The target was a DUF4878 domain-containing protein from Chitinophaga.

Target sequence: MKYLILFCFTLLVTNCDAQTSPVNVVKEYLSAIDSFDYVKAKKLLILNDNNLKSLQNIKKASDSMTPSKRAKYLSNKKVYHFKEEKVSAETAKIIATNNQGDFTVAIVFNLKKVGNKWLINDYTSDI

Starting nanobody sequence (numbered sequentially, as is the target): EVQLVESGGGLVQAGGSLRLSCAASGFTNDFVIRTWYRQAPGKEREWVAAINHNGQTRYADSVKGRFTISRDNSKNTVYLQMNSLKPEDTAVYYCNVKDVPLFPPDDEYWGQGTQVTVSS

Predicted structure:
């Protein structure tokens, strides 16, 4: 009981901070993609045409996975290093990197503050 | 099912040029990295050049200034223009397509390879 309450407290604190910090929004987005939670992923995006198309394409690719590919994907822990390249009151650029052996791949996220929430405006890969 | 077919390899004299092509068939995600690798006999496979979905390119130091990677998205084809070829460029060249890492489906595809032989 004591450890279960502490665990729930930790999760609640993390969730409360997600949209008040641009780096936490990126972490939550990648975590949602990693767990096939496209409802949660969508909530972290500015709902522009490019973001909706990108998310639709990711979901379509995920839905086509065989059970064994899906199990393999879930068993691989995704490890990112995060850098706050530029953070202002209204915009942020967050870089998530993952080493792919021969070279490092980066995902560059641009965020905007909409009301009191940070949302992903766009992202792209960089090599 | 995605299939990659390389072409354009062959025998060429040192200083010559070749253009490799890699045609993809099947439906693929546009959020990908396309890469040329090569493997010489008795050596480990090494990456040569890469191009991502937004047109950024990277080259191995050994090929910078001599090789150019490019793409034609309308044909789902990536190219490797190889100029000023040297005997040490002799290898089987492989086309690779990889989803941007760690996004579903996180797949990787390889072609069968095309032989490039540079005579001295």
């Amino acid at each position: 009981m004591k450890y279960l309450i502490l665990f729930c407290f930790t999760l609640l604190v993390t969730n409360c901070d997600a949209q008040t910090s641009p780096v936490n929004v990126v972490k939550e987005y990648l975590s949602a993609i990693d767990s096939f939670d496209y409802v949660k992923a969508k909530k972290l995006l500015i709902l522009n045409d490019n973001n909706l198309k990108s998310l639709q394409n990711i979901k379509k690719a995920s839905d086509s996975m065989t059970p064994s590919k899906r199990a393999k994907y879930l068993s691989n822990k995704k490890v990112y290093h995060f850098k706050e390249e530029k953070v202002s009151a209204e915009t942020a650029k967050i870089i998530a990197t993952n080493n792919q052996g021969d070279f490092t791949v980066a995902i560059v996220f641009n965020l905007k503050k909409v009301g009191n929430k940070w949302l992903i405006n766009d992202y792209t890969s960089d090599i | 099912e995605v299939q990659l077919v390389e072409s354009g390899g062959g025998l060429v004299q040192a200083g010559g040029s070749l253009r490799l092509s890699c045609a993809a068939s099947g439906f693929t995600n546009d959020f990908v990295i396309r890469t040329w690798y090569r493997q010489a006999p008795g050596k480990e496979r090494e990456w040569v050049a890469a191009i991502n979905h937004n047109g950024q390119t990277r080259y191995a130091d050994s090929v910078k200034g001599r090789f150019t990677i490019s793409r034609d998205n309308s044909k789902n084809t990536v190219y490797l223009q190889m100029n000023s070829l040297k005997p040490e460029d002799t290898a089987v060249y492989y086309c690779n397509v990889k989803d941007v890492p760690l996004f579903p489906p996180d797949d990787e595809y390889w072609g069968q390879g095309t032989q490039v032989t540079v005579s001295s």

All structures and changes in binding described here came from computation rather than experiment.

Trial 1 introduced Asn52→Ser and Gln56→Thr into CDR2 of the starting binder, and the modelled interface improved. Asn52 had hydrogen-bonded to the backbone of target Ser125; Ser52 bonded to target Asp126 instead and stayed against target Ile127. Thr56 preserved the glutamine's hydrogen bond to Asp126 while moving its packing from that residue to Ile127, and binder Asn54 also gained a bond to Asp126. Short hydroxyl side chains probably suited this carboxylate. The double mutant became the parent.

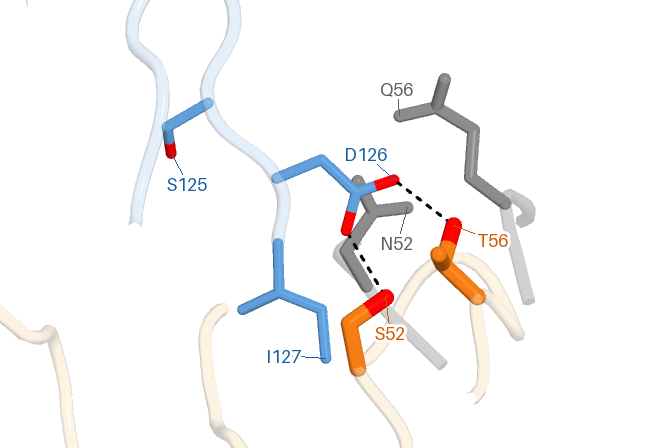
Asn52→Ser and Gln56→Thr beside target Ser125, Asp126 and Ile127, with old side chains in gray, new ones in orange and target residues in blue. Dashes in these pictures mark polar contacts in a single prediction; the discussion ignores those that don't recur across predictions.

In trial 2, Lys98→Arg and Phe103→Leu in CDR3 were computed to be unfavorable. Arg98 hydrogen-bonded to and packed against target Gln100, which the lysine had only grazed. Binder Phe103, however, had occupied a hydrophobic patch formed by target Leu30, Ile33, Ile107 and Tyr123, whereas the smaller leucine rested only on target Ile58. Poorer coverage of this patch may have outweighed the new bond. The parent was retained.

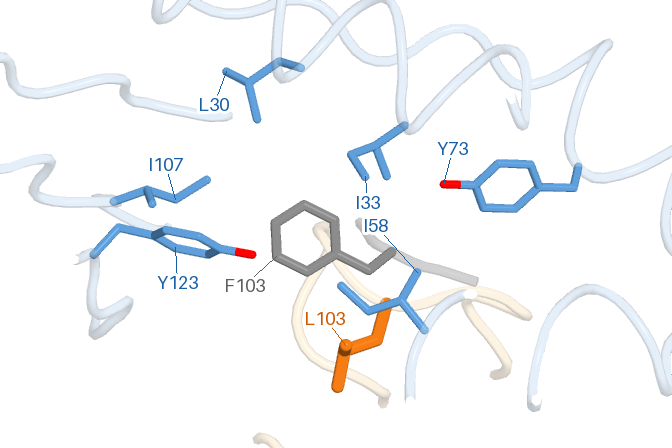
Binder Phe103→Leu with target Leu30, Ile33, Ile58, Tyr73, Ile107 and Tyr123.

Trial 3 paired Lys98→Arg with Pro104→Ser, and predicted affinity fell. This time Arg98 made no more than marginal contact with target Gln100. The ring of binder Pro104 had nestled among target Phe36, Ile58, Ser62 and Tyr73, of which serine kept only Tyr73. Nonpolar packing seemed to have been surrendered without adequate replacement, and neither mutation was kept.

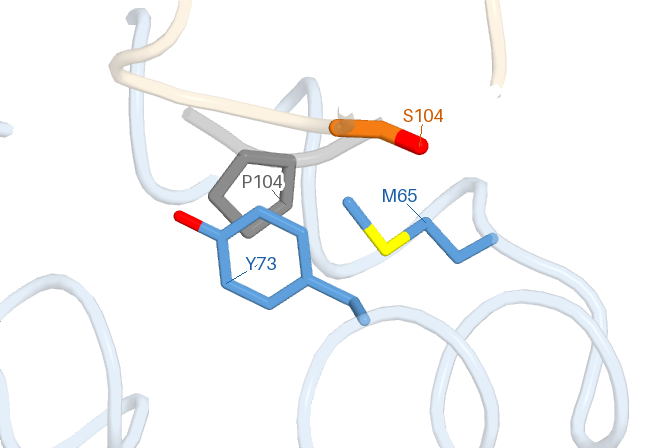
Pro104→Ser near target Met65 and Tyr73, with the parent superimposed on the new pose.

With Phe103→Leu and Asp107→Glu in trial 4, the modelled interface deteriorated. Glu107 maintained the aspartate's salt bridge to target Lys69. Leu103 still reached target Ile33 and Ile107 but not Leu30 or Tyr123, and binder Pro104 came away from target Phe36. Incomplete filling of the hydrophobic patch was again a plausible cause, although the two mutations were not separated. The parent stood.

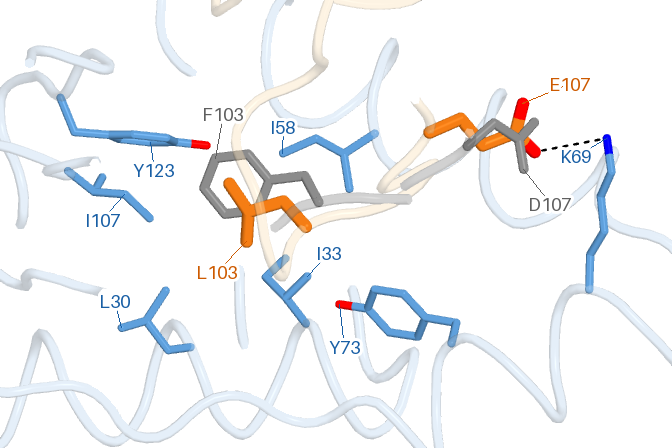
Binder Phe103→Leu and Asp107→Glu with target residues including Leu30, Ile33, Lys69, Ile107 and Tyr123.

Trial 5 replaced adjacent CDR3 prolines through Pro104→Ser and Pro105→Leu, a combination computed to be unfavorable. Ser104 gave up the proline's packing and merely brushed target Tyr73 and Lys78. Pro105 had rested on target Met65, whereas Leu105 only skimmed target Asn76. The binder shifted, and its Asp106 lost a salt bridge to target Lys78. Because proline restrains the backbone, removing both may also have loosened the loop. The pair was discarded.

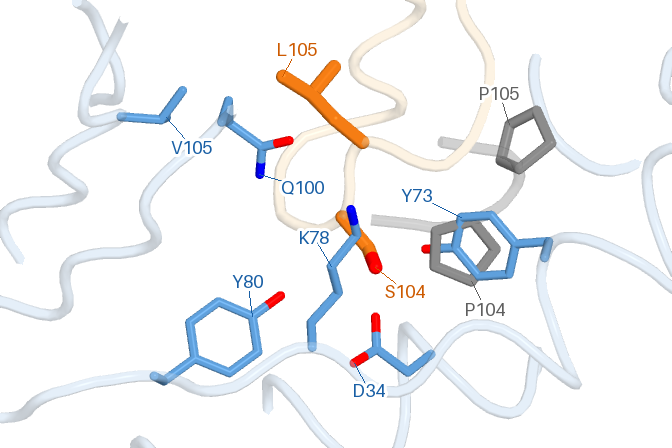
Pro104→Ser and Pro105→Leu near target Tyr73, Lys78 and Tyr80, with the parent overlaid on the new pose.

Trial 6 combined Phe103→Leu with Pro104→Ser, and predicted affinity rose. The binder adopted a different pose, in which Leu103 left the hydrophobic patch for target Lys78 and Asn98, and Ser104 retained only target Tyr73 among the proline's partners. Binder Pro101 now lay against target Ile58 and Tyr123. In CDR1, Phe27 gained packing on target Asn57 and Lys60, and Phe31 on target Tyr123. Each mutation had been unfavorable in other pairings, so the benefit probably depended on this joint rearrangement. This design became the parent.

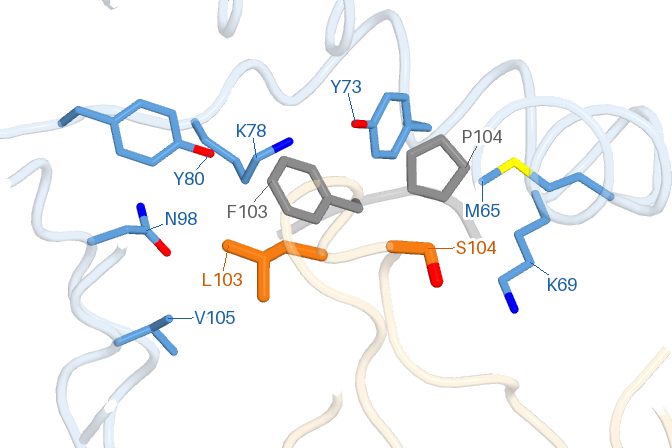
Binder Phe103→Leu and Pro104→Ser with target residues including Tyr73, Lys78, Asn98 and Val105.

In trial 7, Phe27→Tyr and Pro101→Val lowered predicted affinity. Tyr27 lost the phenylalanine's hold on target Asn57 and Lys60 and scarcely reached target Ala61. Val101 kept the proline's contact with target Ile58 but not with Tyr123. Hydrogen bonds from binder Ser52 to target Asp126 and from the binder Leu102 backbone to target Tyr73 also disappeared, suggesting that the disturbance spread beyond the mutated sites. The parent was unchanged.

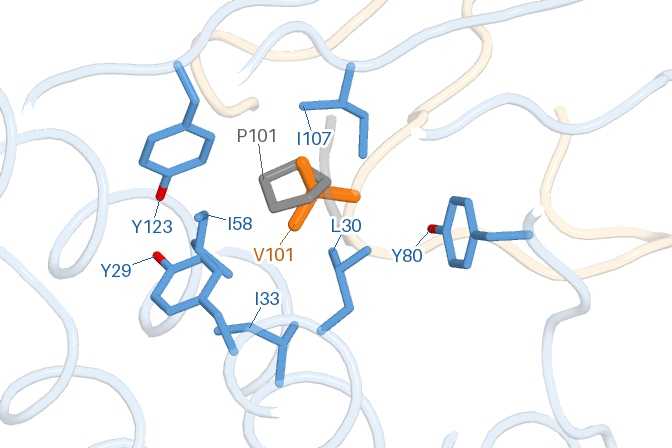
Pro101→Val among target residues including Leu30, Ile33, Ile58 and Tyr123.

Trial 8 made Ile33→His in CDR1 and Ser52→Leu in CDR2, and the modelled interface deteriorated sharply. Binder Ile33 had packed against target Phe103, Val105 and Ile127, and binder Ser52 had hydrogen-bonded to target Asp126. Neither replacement held a stable target contact, and the pose moved. A polar ring likely matched the hydrophobic surface poorly, while the bulkier leucine had no hydroxyl to offer the carboxylate. Both were dropped.

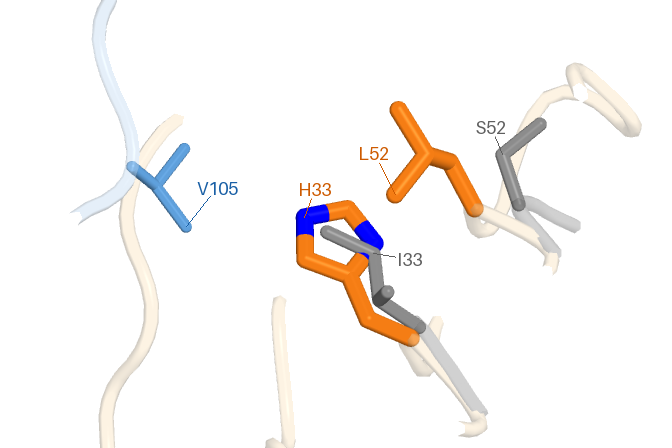
Binder Ser52→Leu and Ile33→His with target Val105, the parent being superimposed on the new pose.

Lys98→Arg and Asp107→Glu, tested together in trial 9, were computed to be strongly unfavorable. Both conserved charge: Arg98 still hydrogen-bonded to target Gln100, though without the lysine's packing, and Glu107 kept the salt bridge to target Lys69. Yet the binder shifted, separating its Phe27 from target Asn57 and Lys60 and its Phe31 from target Tyr123. The longer side chains may have preserved their pairings at the expense of CDR1. Neither was carried forward.

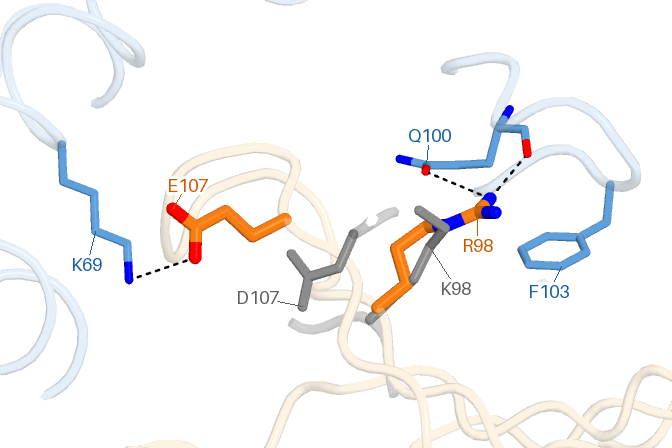
Lys98→Arg and Asp107→Glu with target Lys69, Gln100 and Phe103, showing the parent laid onto the new pose.

Trial 10 introduced Asp30→Ser and Pro105→Val, and predicted affinity fell steeply. Neither residue at CDR1 position 30 had a persistent target contact. Pro105 had packed against target Lys72 and Tyr73, whereas Val105 met target Gln100 in an altered pose that lacked the same Phe27 and Phe31 contacts lost in trial 9. The proline may have helped to position CDR3, although an indirect effect of Ser30 could not be excluded. The parent was kept.

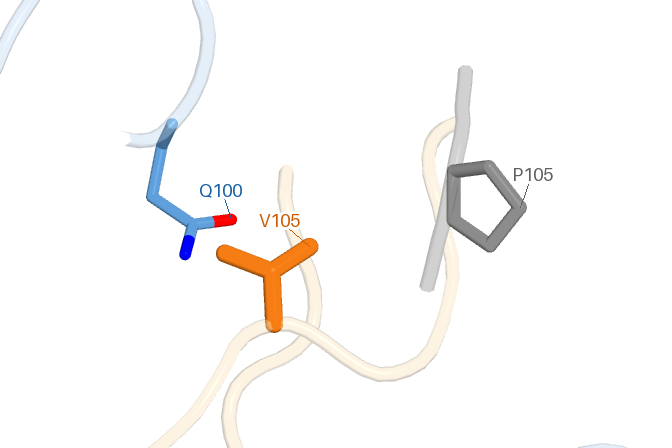
Pro105→Val beside target Gln100, with the parent overlaid on the new pose.

With Asn29→Ser in CDR1 and Asn54→Arg in CDR2, trial 11 improved the modelled interface. Asn29 had packed against target Asn57, which serine only grazed. Asn54 had hydrogen-bonded to target Thr124 and the backbone of target Ser125, whereas Arg54 lay loosely beside these residues and Asp126. Binder Ser104 also lost its packing on target Tyr73. The contacts therefore did not explain the gain, though a positive charge near target Asp126 might have helped. Both mutations entered the parent.

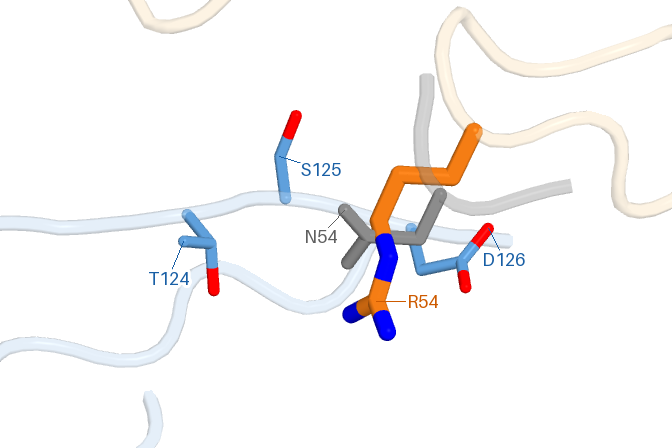
Asn54→Arg alongside target Thr124, Ser125 and Asp126.

Trial 12 tested Phe27→Trp and Leu102→Ile, which were computed to be highly unfavorable. The larger Trp27 settled on target Ala61 instead of Asn57 and Lys60. In CDR3, Ile102 preserved the backbone hydrogen bonds to target Tyr73 and Lys78 and most of the leucine's packing, losing only target Ala61. Binder Phe31 and Ile33 also lost contact with target Thr124 and Val105, respectively. These scattered losses apparently outweighed a new salt bridge between binder Arg54 and target Asp126, and the parent remained.

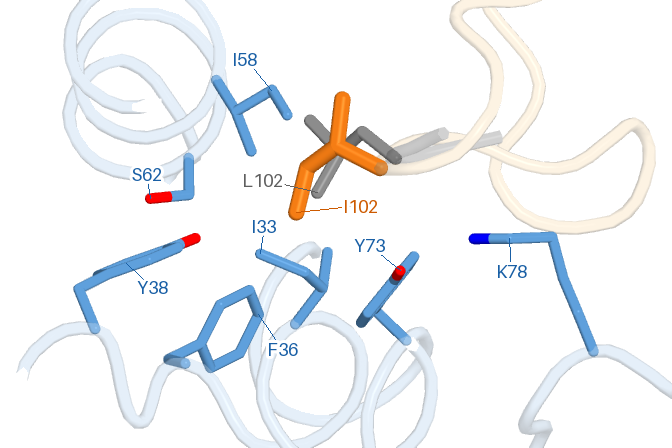
Leu102→Ile with target residues including Ile58, Ser62, Tyr73 and Lys78.

After Ser29→Tyr and Leu103→Val in trial 13, predicted affinity fell markedly. Tyr29 found no steady partner, lacking even the serine's light contact with target Asn57, and nearby binder Phe27 detached from target Asn57 and Lys60. Leu103 had packed against target Lys78, Asn98 and Val105, but Val103 made only a backbone hydrogen bond to Lys78. Valine was perhaps too short to span that surface, and tyrosine may have disturbed CDR1. Neither was adopted.

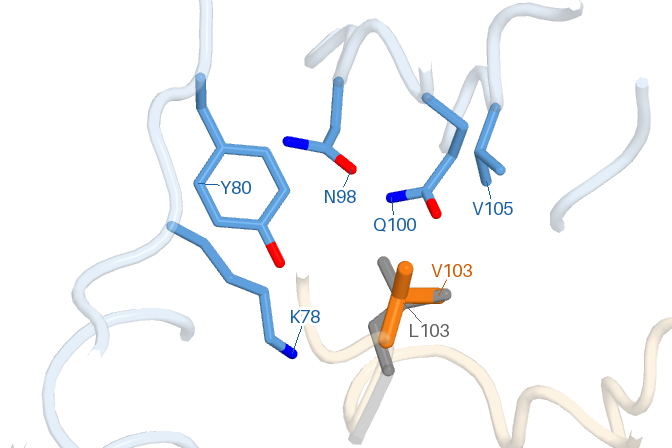
Leu103→Val with target Lys78, Tyr80, Asn98, Gln100 and Val105.

Trial 14 brought in Phe27→Thr and Leu103→Thr, and the modelled interface deteriorated. Thr27 kept target Lys60 and exchanged Asn57 for Ala61. Thr103 lost the leucine's packing and made only glancing contact with target Tyr73 and Lys78, while binder Pro101 left target Tyr123 and binder Pro105 left target Lys72 and Tyr73. As with valine, a short, β-branched residue at position 103 appeared to support the loop poorly. New hydrogen bonds between binder Glu1 and target Ser64 did not compensate, and the parent was retained.

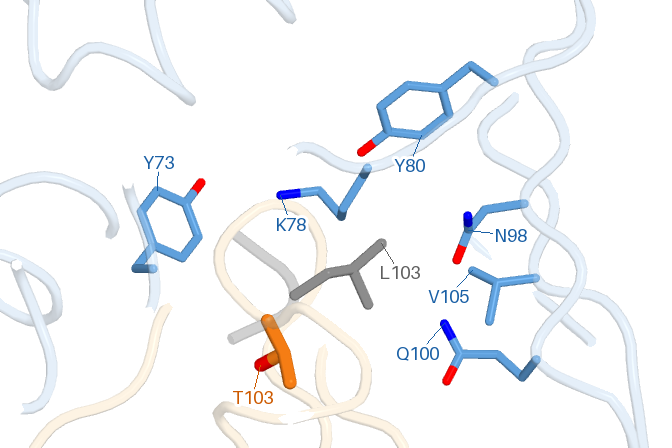
Leu103→Thr with target residues including Tyr73, Lys78, Asn98 and Val105.

In trial 15, Arg54→Trp and Ser104→Gly produced a large fall in predicted affinity. Trp54 engaged the target more closely than arginine had, hydrogen-bonding to Thr124 and the Ser125 backbone and packing against Asp126. Gly104, like the serine, touched the target only lightly. Elsewhere, binder Phe27, Ser52 and Val100 lost packing on target Asn57, Asp126 and Ser125, respectively. Contacts at the mutated sites did not account for the result; the lost charge or a more flexible loop may have contributed. Both mutations were rejected.

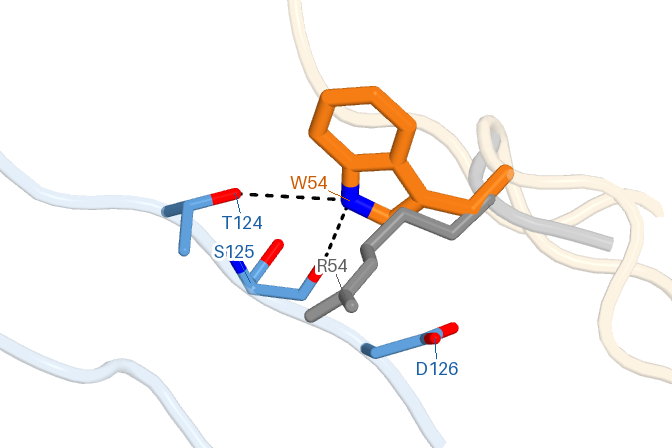
Arg54→Trp beside target Thr124, Ser125 and Asp126.

The best design overall was that of trial 11, with a modelled interface greatly improved over the start. It carried Asn29→Ser, Asn52→Ser, Asn54→Arg, Gln56→Thr, Phe103→Leu and Pro104→Ser, and its interface was predicted with confidence.

Final sequence: EVQLVESGGGLVQAGGSLRLSCAASGFTSDFVIRTWYRQAPGKEREWVAAISHRGTTRYADSVKGRFTISRDNSKNTVYLQMNSLKPEDTAVYYCNVKDVPLLSPDDEYWGQGTQVTVSS

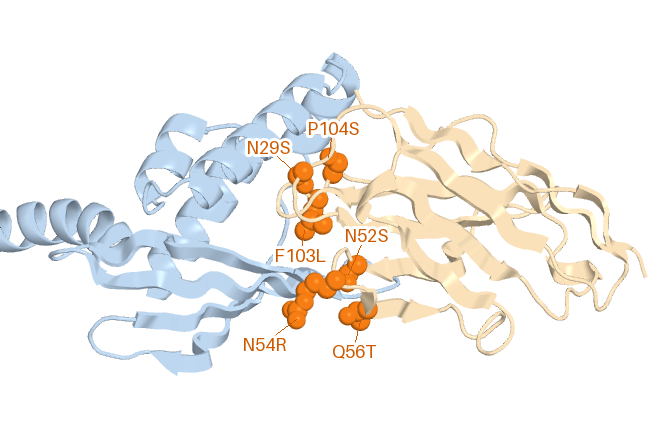
The whole final complex, with the target in pale blue, the binder in pale orange and side chains that differ from the start as orange spheres.

Because mutations were always paired, preferences at single positions remained inferences. The predictions favored a largely nonpolar CDR3 segment: Val100 against target Val105 and Ile107; Pro101 against target Leu30, Ile33, Ile58 and Tyr123; Leu102 against target Ile58, Met65 and Tyr73, with backbone bonds to Tyr73 and Lys78; and Pro105 against target Lys72 and Tyr73. Binder Leu103, on target Lys78, Asn98 and Val105, was favored only together with Ser104. On either side, binder Lys98 met target Gln100 and binder Asp107 paired with target Lys69.

In CDR2, the predictions favored small hydroxyl residues at 52 and 56 for target Asp126, and arginine at 54 when accompanied by Ser29 in CDR1. They also favored hydrophobic CDR1 side chains, with Ile33 on target Phe103, Val105 and Ile127, Phe31 on target Tyr123, and Phe27 on target Asn57 and Lys60; every unfavorable trial after trial 6 lost the packing between binder position 27 and Asn57. They disfavored pairs that replaced binder Phe27, Pro101 or Pro105, lengthened the charged residues at 98 or 107, put β-branched residues at 102 or 103, combined a polar residue at 33 with bulk at 52, or combined tryptophan at 54 with glycine at 104.